# Substitutions in a minibinder against an NlpC/P60 domain-containing protein

The target is an NlpC/P60 domain-containing protein from an Actinomycetes bacterium.

Target sequence: MATRQQEVDKALTLRRQIKSTYEQLQRKLVTAQGVAQTHGTGRDGKAALAWGMKFVGSGANYDGLCLGFVDDAYAPPGGRMPTAIAQWYRTKSAGVAHPKNRNPPVGAQVFWWSGNPAKHVAIYAGGGMVLTTGAEGGRVGLVTMEHLDGYGPYLGWADAYYG

Starting binder sequence: MSESEEERSVSGLSDYEQLKIAIFIKEDISEIIREARKGDPGARRKLREMRRVAREFRRILTSEEAKSILDSLIREVERFL

Here is the predicted structure of the unmutated complex.
């Protein structure tokens, strides 16, 4: 019991340190990598990331809801799609998708053809990192793009487009 | 219900946007069929996944022209499978 609790406490501390490190670097990452455009959102990409970062280490209510989490981060007044793959095709239709490009600006939506029927979407946090549901333990977390490449082919990135 | 609320479908897409979605799905399916004719071992699975995507959009889109394109695509994939 005590040893297992000590292991849990160490893991939580490490994840908070990773989160804090990324938050400290966010200003530099935005300057170096730009911020994605948004269309019909309540939050821009910086604000969406700031909102979503609150869920790292918690956020169990978003387990399995990758687009739902991403949608809530941008807080659009309307125009939500039912699945990540539907959002991907909408961004292609709107001319704001960049298929196969691996250099997204901060706050872009990034997409994978995962094994999930809905496929997968995350928010680009800069520095090769994404804010995503389904990270370690199934929770909201920061992981590398390469981590998500293990779930299926990368599709590309897009502006957050809701109309 | 807001009086100033813009009327939009559940997808939030204009008819033009819906037609473009159908066209992009058609282009992706056409590419996978070409891969299948060249003997790509994963192409049938990709076609089944794309048929599911086409069916999902068929259910949610409201443009009759976009839906007609998707119906035709689904039939084409089914003949190939």
């Amino acid at each position: 019991m005590a040893t297992r609790q000590q292991e849990v406490d160490k893991a939580l501390t490490l994840r908070r340190q990773i989160k804090s490190t990324y938050e400290q670097l966010q200003r530099k990452l935005v300057t170096a990598q730009g911020v994605a455009q948004t269309h019909g959102t309540g939050r821009d990409g910086k604000a969406a990331l700031a909102w979503g970062m609150k869920f790292v280490g918690s956020g169990a209510n978003y387990d399995g809801l990758c687009l739902g989490f991403v949608d809530d981060a941008y807080a659009p007044p309307g125009g939500r799609m039912p699945t990540a793959i539907a959002q991907w095709y909408r961004t292609k239709s709107a001319g704001v998708a960049h298929p196969k490009n691996r250099n997204p600006p901060v706050g872009a939506q990034v997409f994978w053809w995962s094994g999930n029927p809905a496929k997968h979407v995350a928010i680009y946090a800069g520095g090769g990192m994404v804010l995503t549901t389904g990270a370690e333990g199934g929770r909201v977390g920061l992981v590398t793009m390469e981590h998500l490449d293990g779930y299926g082919p990368y599709l590309g990135w897009a502006d957050a487009y809701y109309g | 219900m807001s009086e100033s609320e813009e009327e939009r479908s559940v997808s939030g897409l204009s008819d033009y946007e819906q037609l473009k979605i159908a066209i992009f799905i058609k282009e992706d399916i056409s590419e996978i069929i070409r891969e299948a004719r060249k003997g790509d071992p994963g192409a049938r699975r990709k076609l089944r996944e794309m048929r599911r995507v086409a069916r999902e959009f068929r259910r949610i889109l409201t443009s009759e022209e976009a839906k007609s394109i998707l119906d035709s695509l689904i039939r084409e994939v089914e003949r190939f499978l």

All structures and binding effects described here come from computation, not from measurement.

## Step 1: lysine 20 to tyrosine and methionine 50 to glycine

Changing the binder's lysine 20 to tyrosine and methionine 50 to glycine is predicted to impair binding. In the starting design, Lys20 in helix 2 lies against the target's Ser93 and hydrogen bonds to its backbone, while Met50 in helix 3 rests on the target's Trp113. The variant has no reliable bound structure. Glycine removes a side chain and tends to destabilize helices, but either substitution could be responsible. The starting sequence remains the working design.

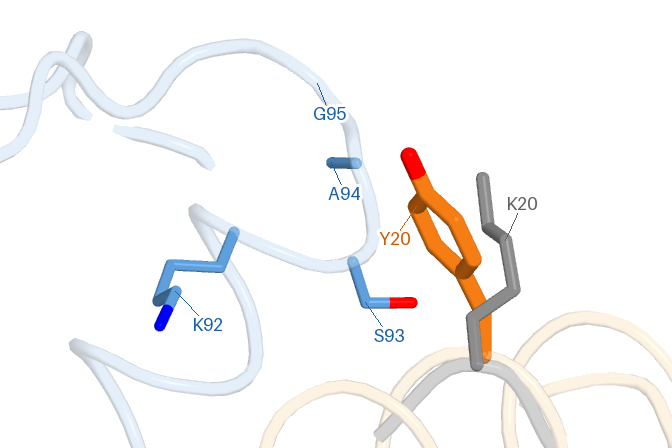
Lysine 20 to tyrosine, overlaid on the earlier pose near target Lys92, Ser93, Ala94 and Gly95, with the old side chain gray, the new one orange and target residues blue. Dashes in these pictures mark polar contacts in a single prediction; the description keeps to bonds found in a majority of the models.

## Step 2: lysine 46 to methionine

With lysine 46 to methionine, in helix 3, the design ranks higher. Lys46 makes no consistent contact with the target, whereas Met46 packs against the target's Trp113. A flexible, uncharged side chain suits the broad indole ring of tryptophan, and this added nonpolar contact probably explains the gain. Met46 is carried forward.

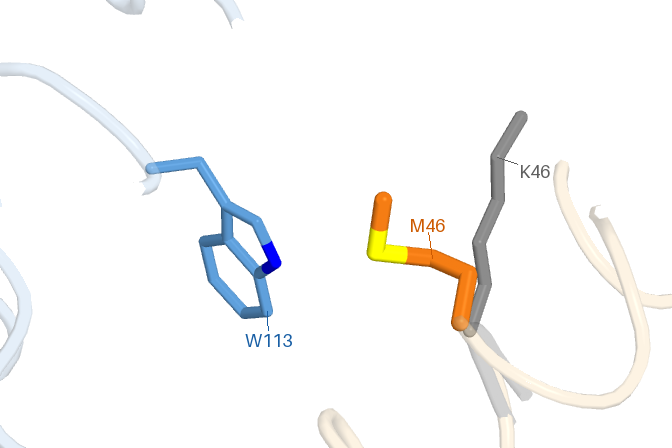
Lysine 46 to methionine, beside target Trp113.

## Step 3: aspartate 28 to glutamate

Aspartate 28 to glutamate, in helix 2, scores far below the working design. Asp28 packs against and hydrogen bonds to the target's Tyr89, and forms a salt bridge with its Lys92. With glutamate, the binder cannot be placed with confidence. The charge is unchanged, so the extra methylene presumably puts the carboxylate out of register with these partners. Asp28 stays.

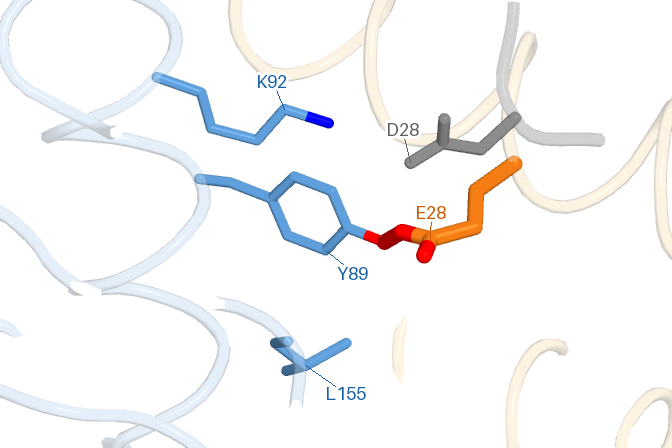
Aspartate 28 to glutamate, with target Tyr89, Lys92 and Leu155.

## Step 4: glutamate 49 to aspartate

The modelled interaction gets stronger with glutamate 49 to aspartate, in helix 3. Both residues hydrogen bond to and lie against the target's Trp113, and both form a salt bridge with its Lys119, so the contacts alone do not explain the gain. Perhaps the shorter chain gives up less freedom on binding. Asp49 joins the working design.

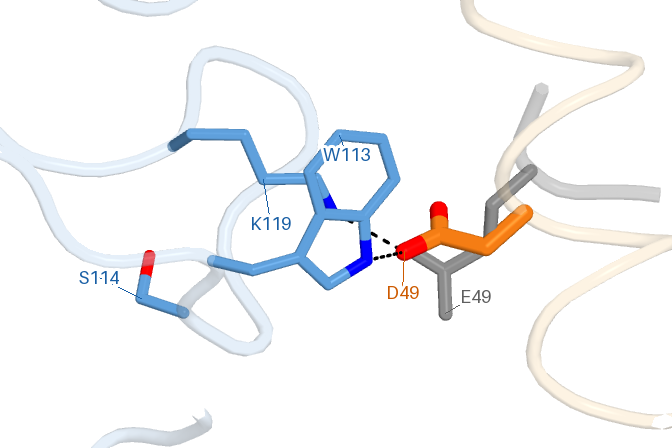
Glutamate 49 to aspartate, with target Trp113, Ser114 and Lys119.

## Step 5: phenylalanine 24 to glutamine

Phenylalanine 24 to glutamine is predicted to impair binding severely. From helix 2, Phe24 covers Tyr89, Lys92 and Ser93 on a target helix. The glutamine variant has no dependable pose, probably because a narrow polar side chain cannot replace the broad nonpolar face of a ring. Phe24 is retained.

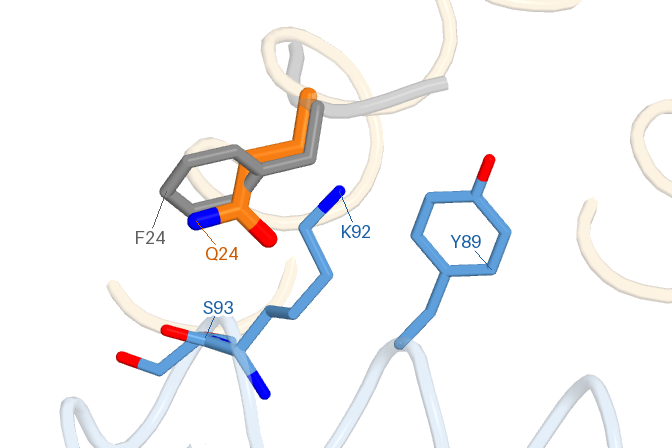
Phenylalanine 24 to glutamine, with target Tyr89, Lys92 and Ser93.

## Step 6: isoleucine 21 to tyrosine

After isoleucine 21 to tyrosine, in helix 2, the design ranks much lower. Ile21 sits against the target's Tyr89, and its replacement leaves the binding arrangement uncertain. A rigid ring with a polar tip may fit poorly where an aliphatic chain does well. The substitution is dropped.

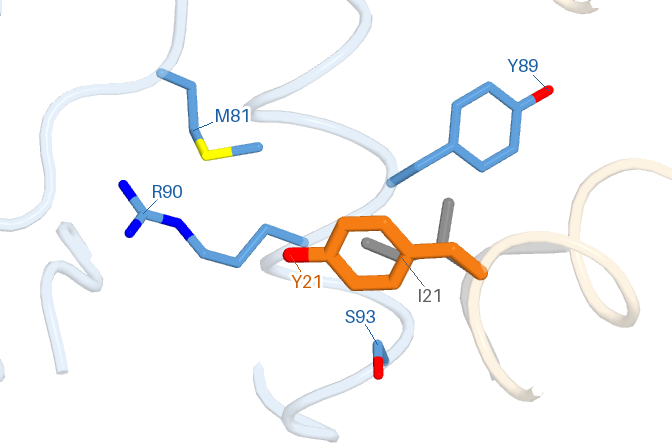
Isoleucine 21 to tyrosine, among target Met81, Tyr89, Arg90 and Ser93.

## Step 7: aspartate 49 to tyrosine

Aspartate 49 to tyrosine makes the modelled interaction far weaker. Asp49 engages both Trp113 and Lys119 of the target, while the tyrosine variant yields no trustworthy complex. Tyrosine is bulky and cannot form the salt bridge. Since both acidic residues work here, the lost charge is a plausible cause. Asp49 remains.

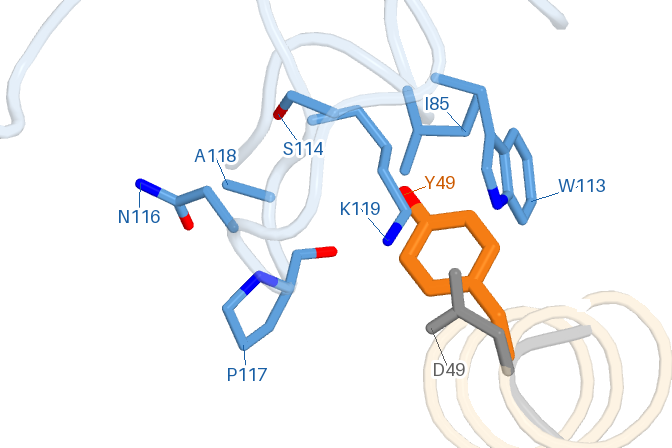
Aspartate 49 to tyrosine, overlaid on the earlier pose near target Ile85, Trp113, Ser114, Asn116, Pro117, Ala118 and Lys119.

## Step 8: glutamate 17 to tryptophan and glutamate 31 to aspartate

Together, glutamate 17 to tryptophan and glutamate 31 to aspartate, both in helix 2, score far below the working design. Glu17 has a backbone hydrogen bond with the target's Ser93 and also hydrogen bonds to its Tyr161, while Glu31 only grazes the target's Lys100. No clear pose emerges for the variant. The more connected position 17 is the likelier cause, but this pairing cannot establish that. Neither substitution is kept.

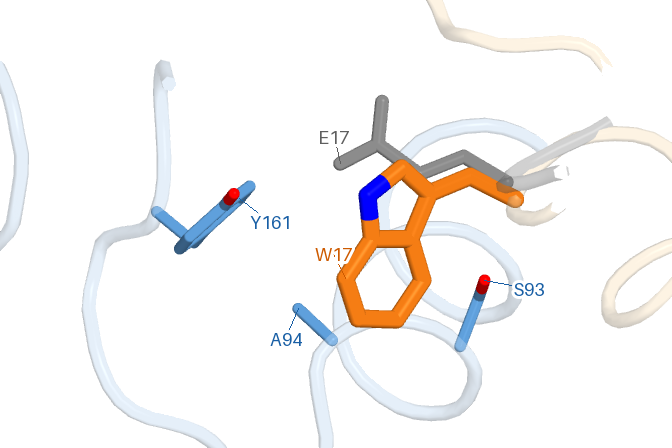
Glutamate 17 to tryptophan, with target Ser93, Ala94 and Tyr161.

## Step 9: lysine 20 to arginine and isoleucine 25 to valine

Lysine 20 to arginine with isoleucine 25 to valine, both in helix 2, is predicted to improve binding. Like lysine, Arg20 lies against the target's Ser93 and hydrogen bonds to its backbone. Val25 keeps isoleucine's contact with the target's Tyr89. The new feature is a salt bridge from the binder's Glu17 to the target's Arg90, which suggests a small adjustment in fit. Neither substitution can take the credit alone, and both are carried forward.

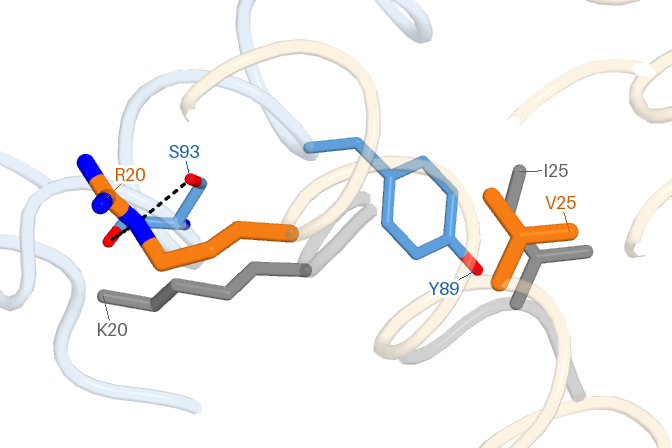
Lysine 20 to arginine and isoleucine 25 to valine, with target Tyr89 and Ser93.

## Step 10: valine 25 to histidine

The variant with valine 25 to histidine ranks much lower. Val25 rests on the target's Tyr89, but with histidine the binder finds no convincing placement. Isoleucine and valine both serve here, so the site seems to prefer a compact aliphatic group to a polar ring. Val25 stays.

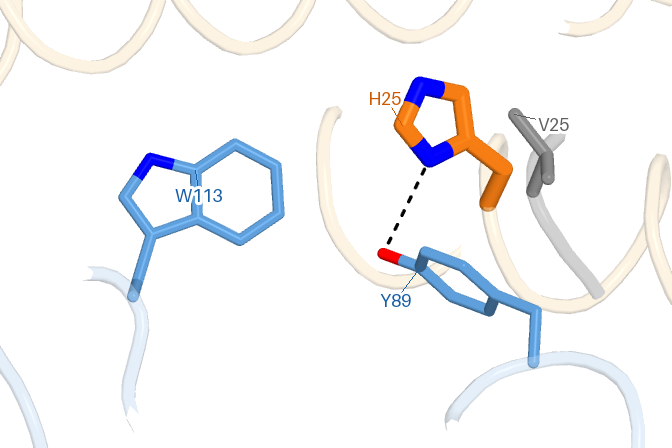
Valine 25 to histidine, with target Tyr89 and Trp113.

## Step 11: isoleucine 21 to methionine and aspartate 28 to alanine

Combining isoleucine 21 to methionine with aspartate 28 to alanine greatly weakens the modelled interaction. In the working design, Ile21 touches the target's Tyr89 and Arg90, and Asp28 links to its Tyr89 and Lys92. The variant's pose is unreliable. Alanine can supply neither aspartate's hydrogen bond nor its salt bridge, though this step alone cannot apportion the loss. The pair is set aside.

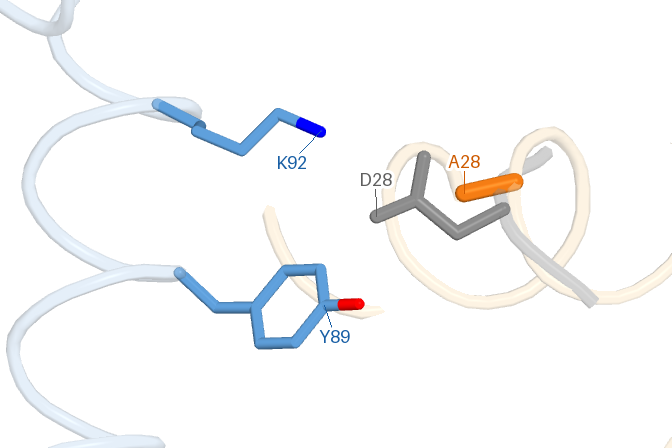
Aspartate 28 to alanine, overlaid on the earlier pose near target Tyr89 and Lys92.

## Step 12: aspartate 28 to threonine

Aspartate 28 to threonine scores far below the working design. No well-defined complex replaces the one in which Asp28 holds the target's Tyr89 and Lys92. Threonine is short and can hydrogen bond, but has no charge; glutamate has the charge but is longer. The position appears to need both short reach and negative charge, and Asp28 is kept.

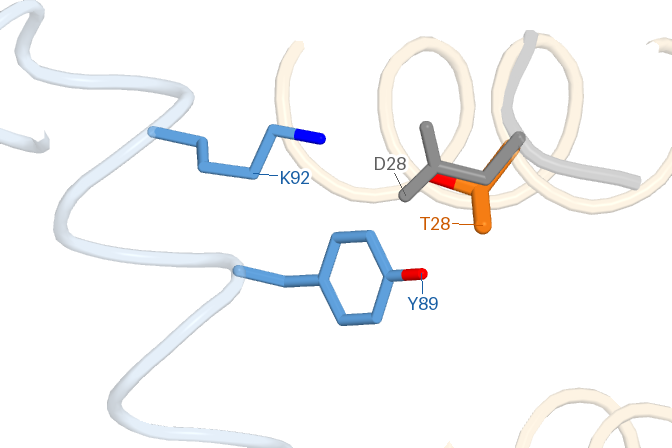
Aspartate 28 to threonine, overlaid on the earlier pose near target Tyr89 and Lys92.

## Step 13: methionine 50 to glutamine

Methionine 50 to glutamine leaves predicted binding essentially unchanged. Gln50 lies against the target's Trp113 as Met50 does. The two are similar in length, so reaching the ring may matter more here than being nonpolar. The working design keeps Met50.

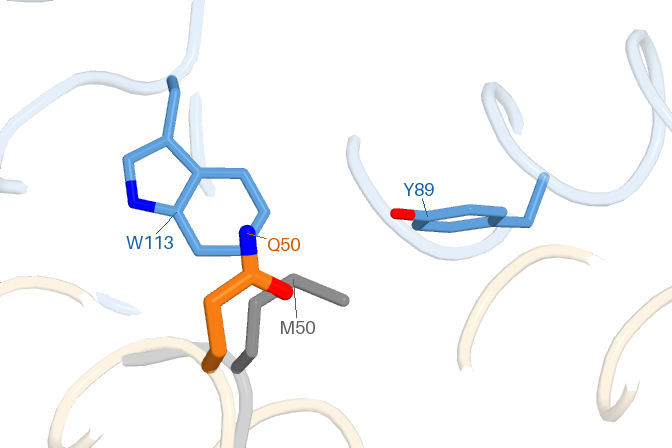
Methionine 50 to glutamine, with target Tyr89 and Trp113.

## Step 14: aspartate 49 to tyrosine

Aspartate 49 to tyrosine, now in the design carrying Arg20 and Val25, again ranks far lower. Asp49 still contacts the target's Trp113 and Lys119, and tyrosine again leaves the pose in doubt. The helix 2 substitutions do not seem to relax the preference for an acid here, so Asp49 stays.

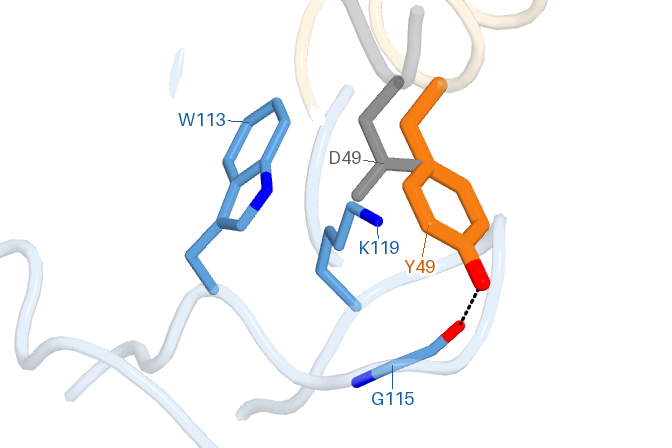
Aspartate 49 to tyrosine, with target Trp113, Gly115 and Lys119.

## Step 15: isoleucine 21 to methionine

On its own, isoleucine 21 to methionine is predicted to improve binding greatly. Met21 packs against the target's Tyr89 and Arg90, as isoleucine does, and the binder's Phe57 gains a contact with the target's Ile85. Unbranched and flexible, methionine may let the helices settle more closely than isoleucine or tyrosine allows. This result also points to Ala28 as the cause of the loss in step 11. Met21 is adopted.

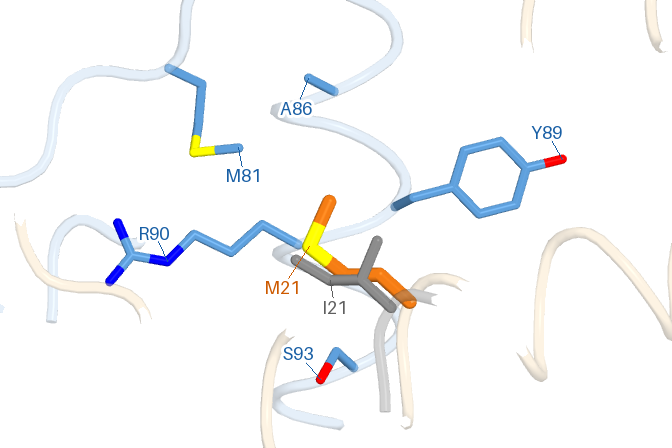
Isoleucine 21 to methionine, among target Met81, Ala86, Tyr89, Arg90 and Ser93.

## The final design

The best design overall carries Arg20, Met21, Val25, Met46 and Asp49. It ranks far above the starting design, and its interface is predicted with confidence.

Final binder sequence: MSESEEERSVSGLSDYEQLRMAIFVKEDISEIIREARKGDPGARRMLRDMRRVAREFRRILTSEEAKSILDSLIREVERFL

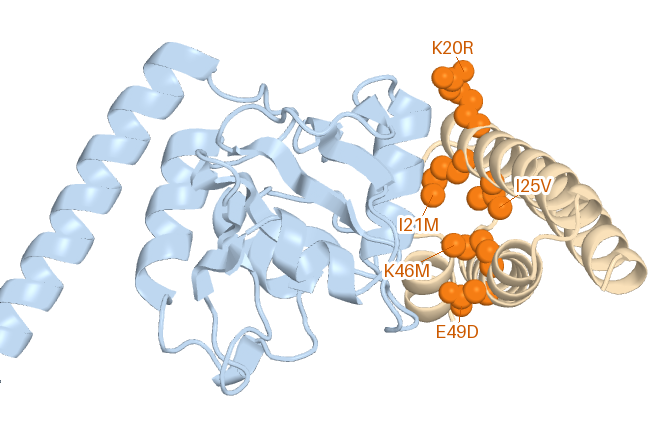
The final complex, with the target pale blue, the binder pale orange and side chains that differ from the start as orange spheres.

## What this target wants from a binder

Around the target's Tyr89, the predictions favor nonpolar cover from binder helix 2: a flexible methionine at 21, phenylalanine at 24 and a compact aliphatic residue at 25. Aspartate at 28 adds polar links to the target's Tyr89 and Lys92. Nearby, the binder's Arg20 reaches the backbone of target Ser93, and its Glu17 pairs with target Arg90.

At the target's Trp113 and Lys119, they favor methionine at binder position 46, an acid at 49, preferably aspartate, and either methionine or glutamine at 50. The binder's Leu13, Val53, Phe57 and Ile60 add packing but are untested, as is its Arg52, which sits near the like charge of target Lys119.

The predictions argue against tyrosine at binder positions 21 and 49, glutamine at 24, histidine at 25, and lengthening or neutralizing the aspartate at 28.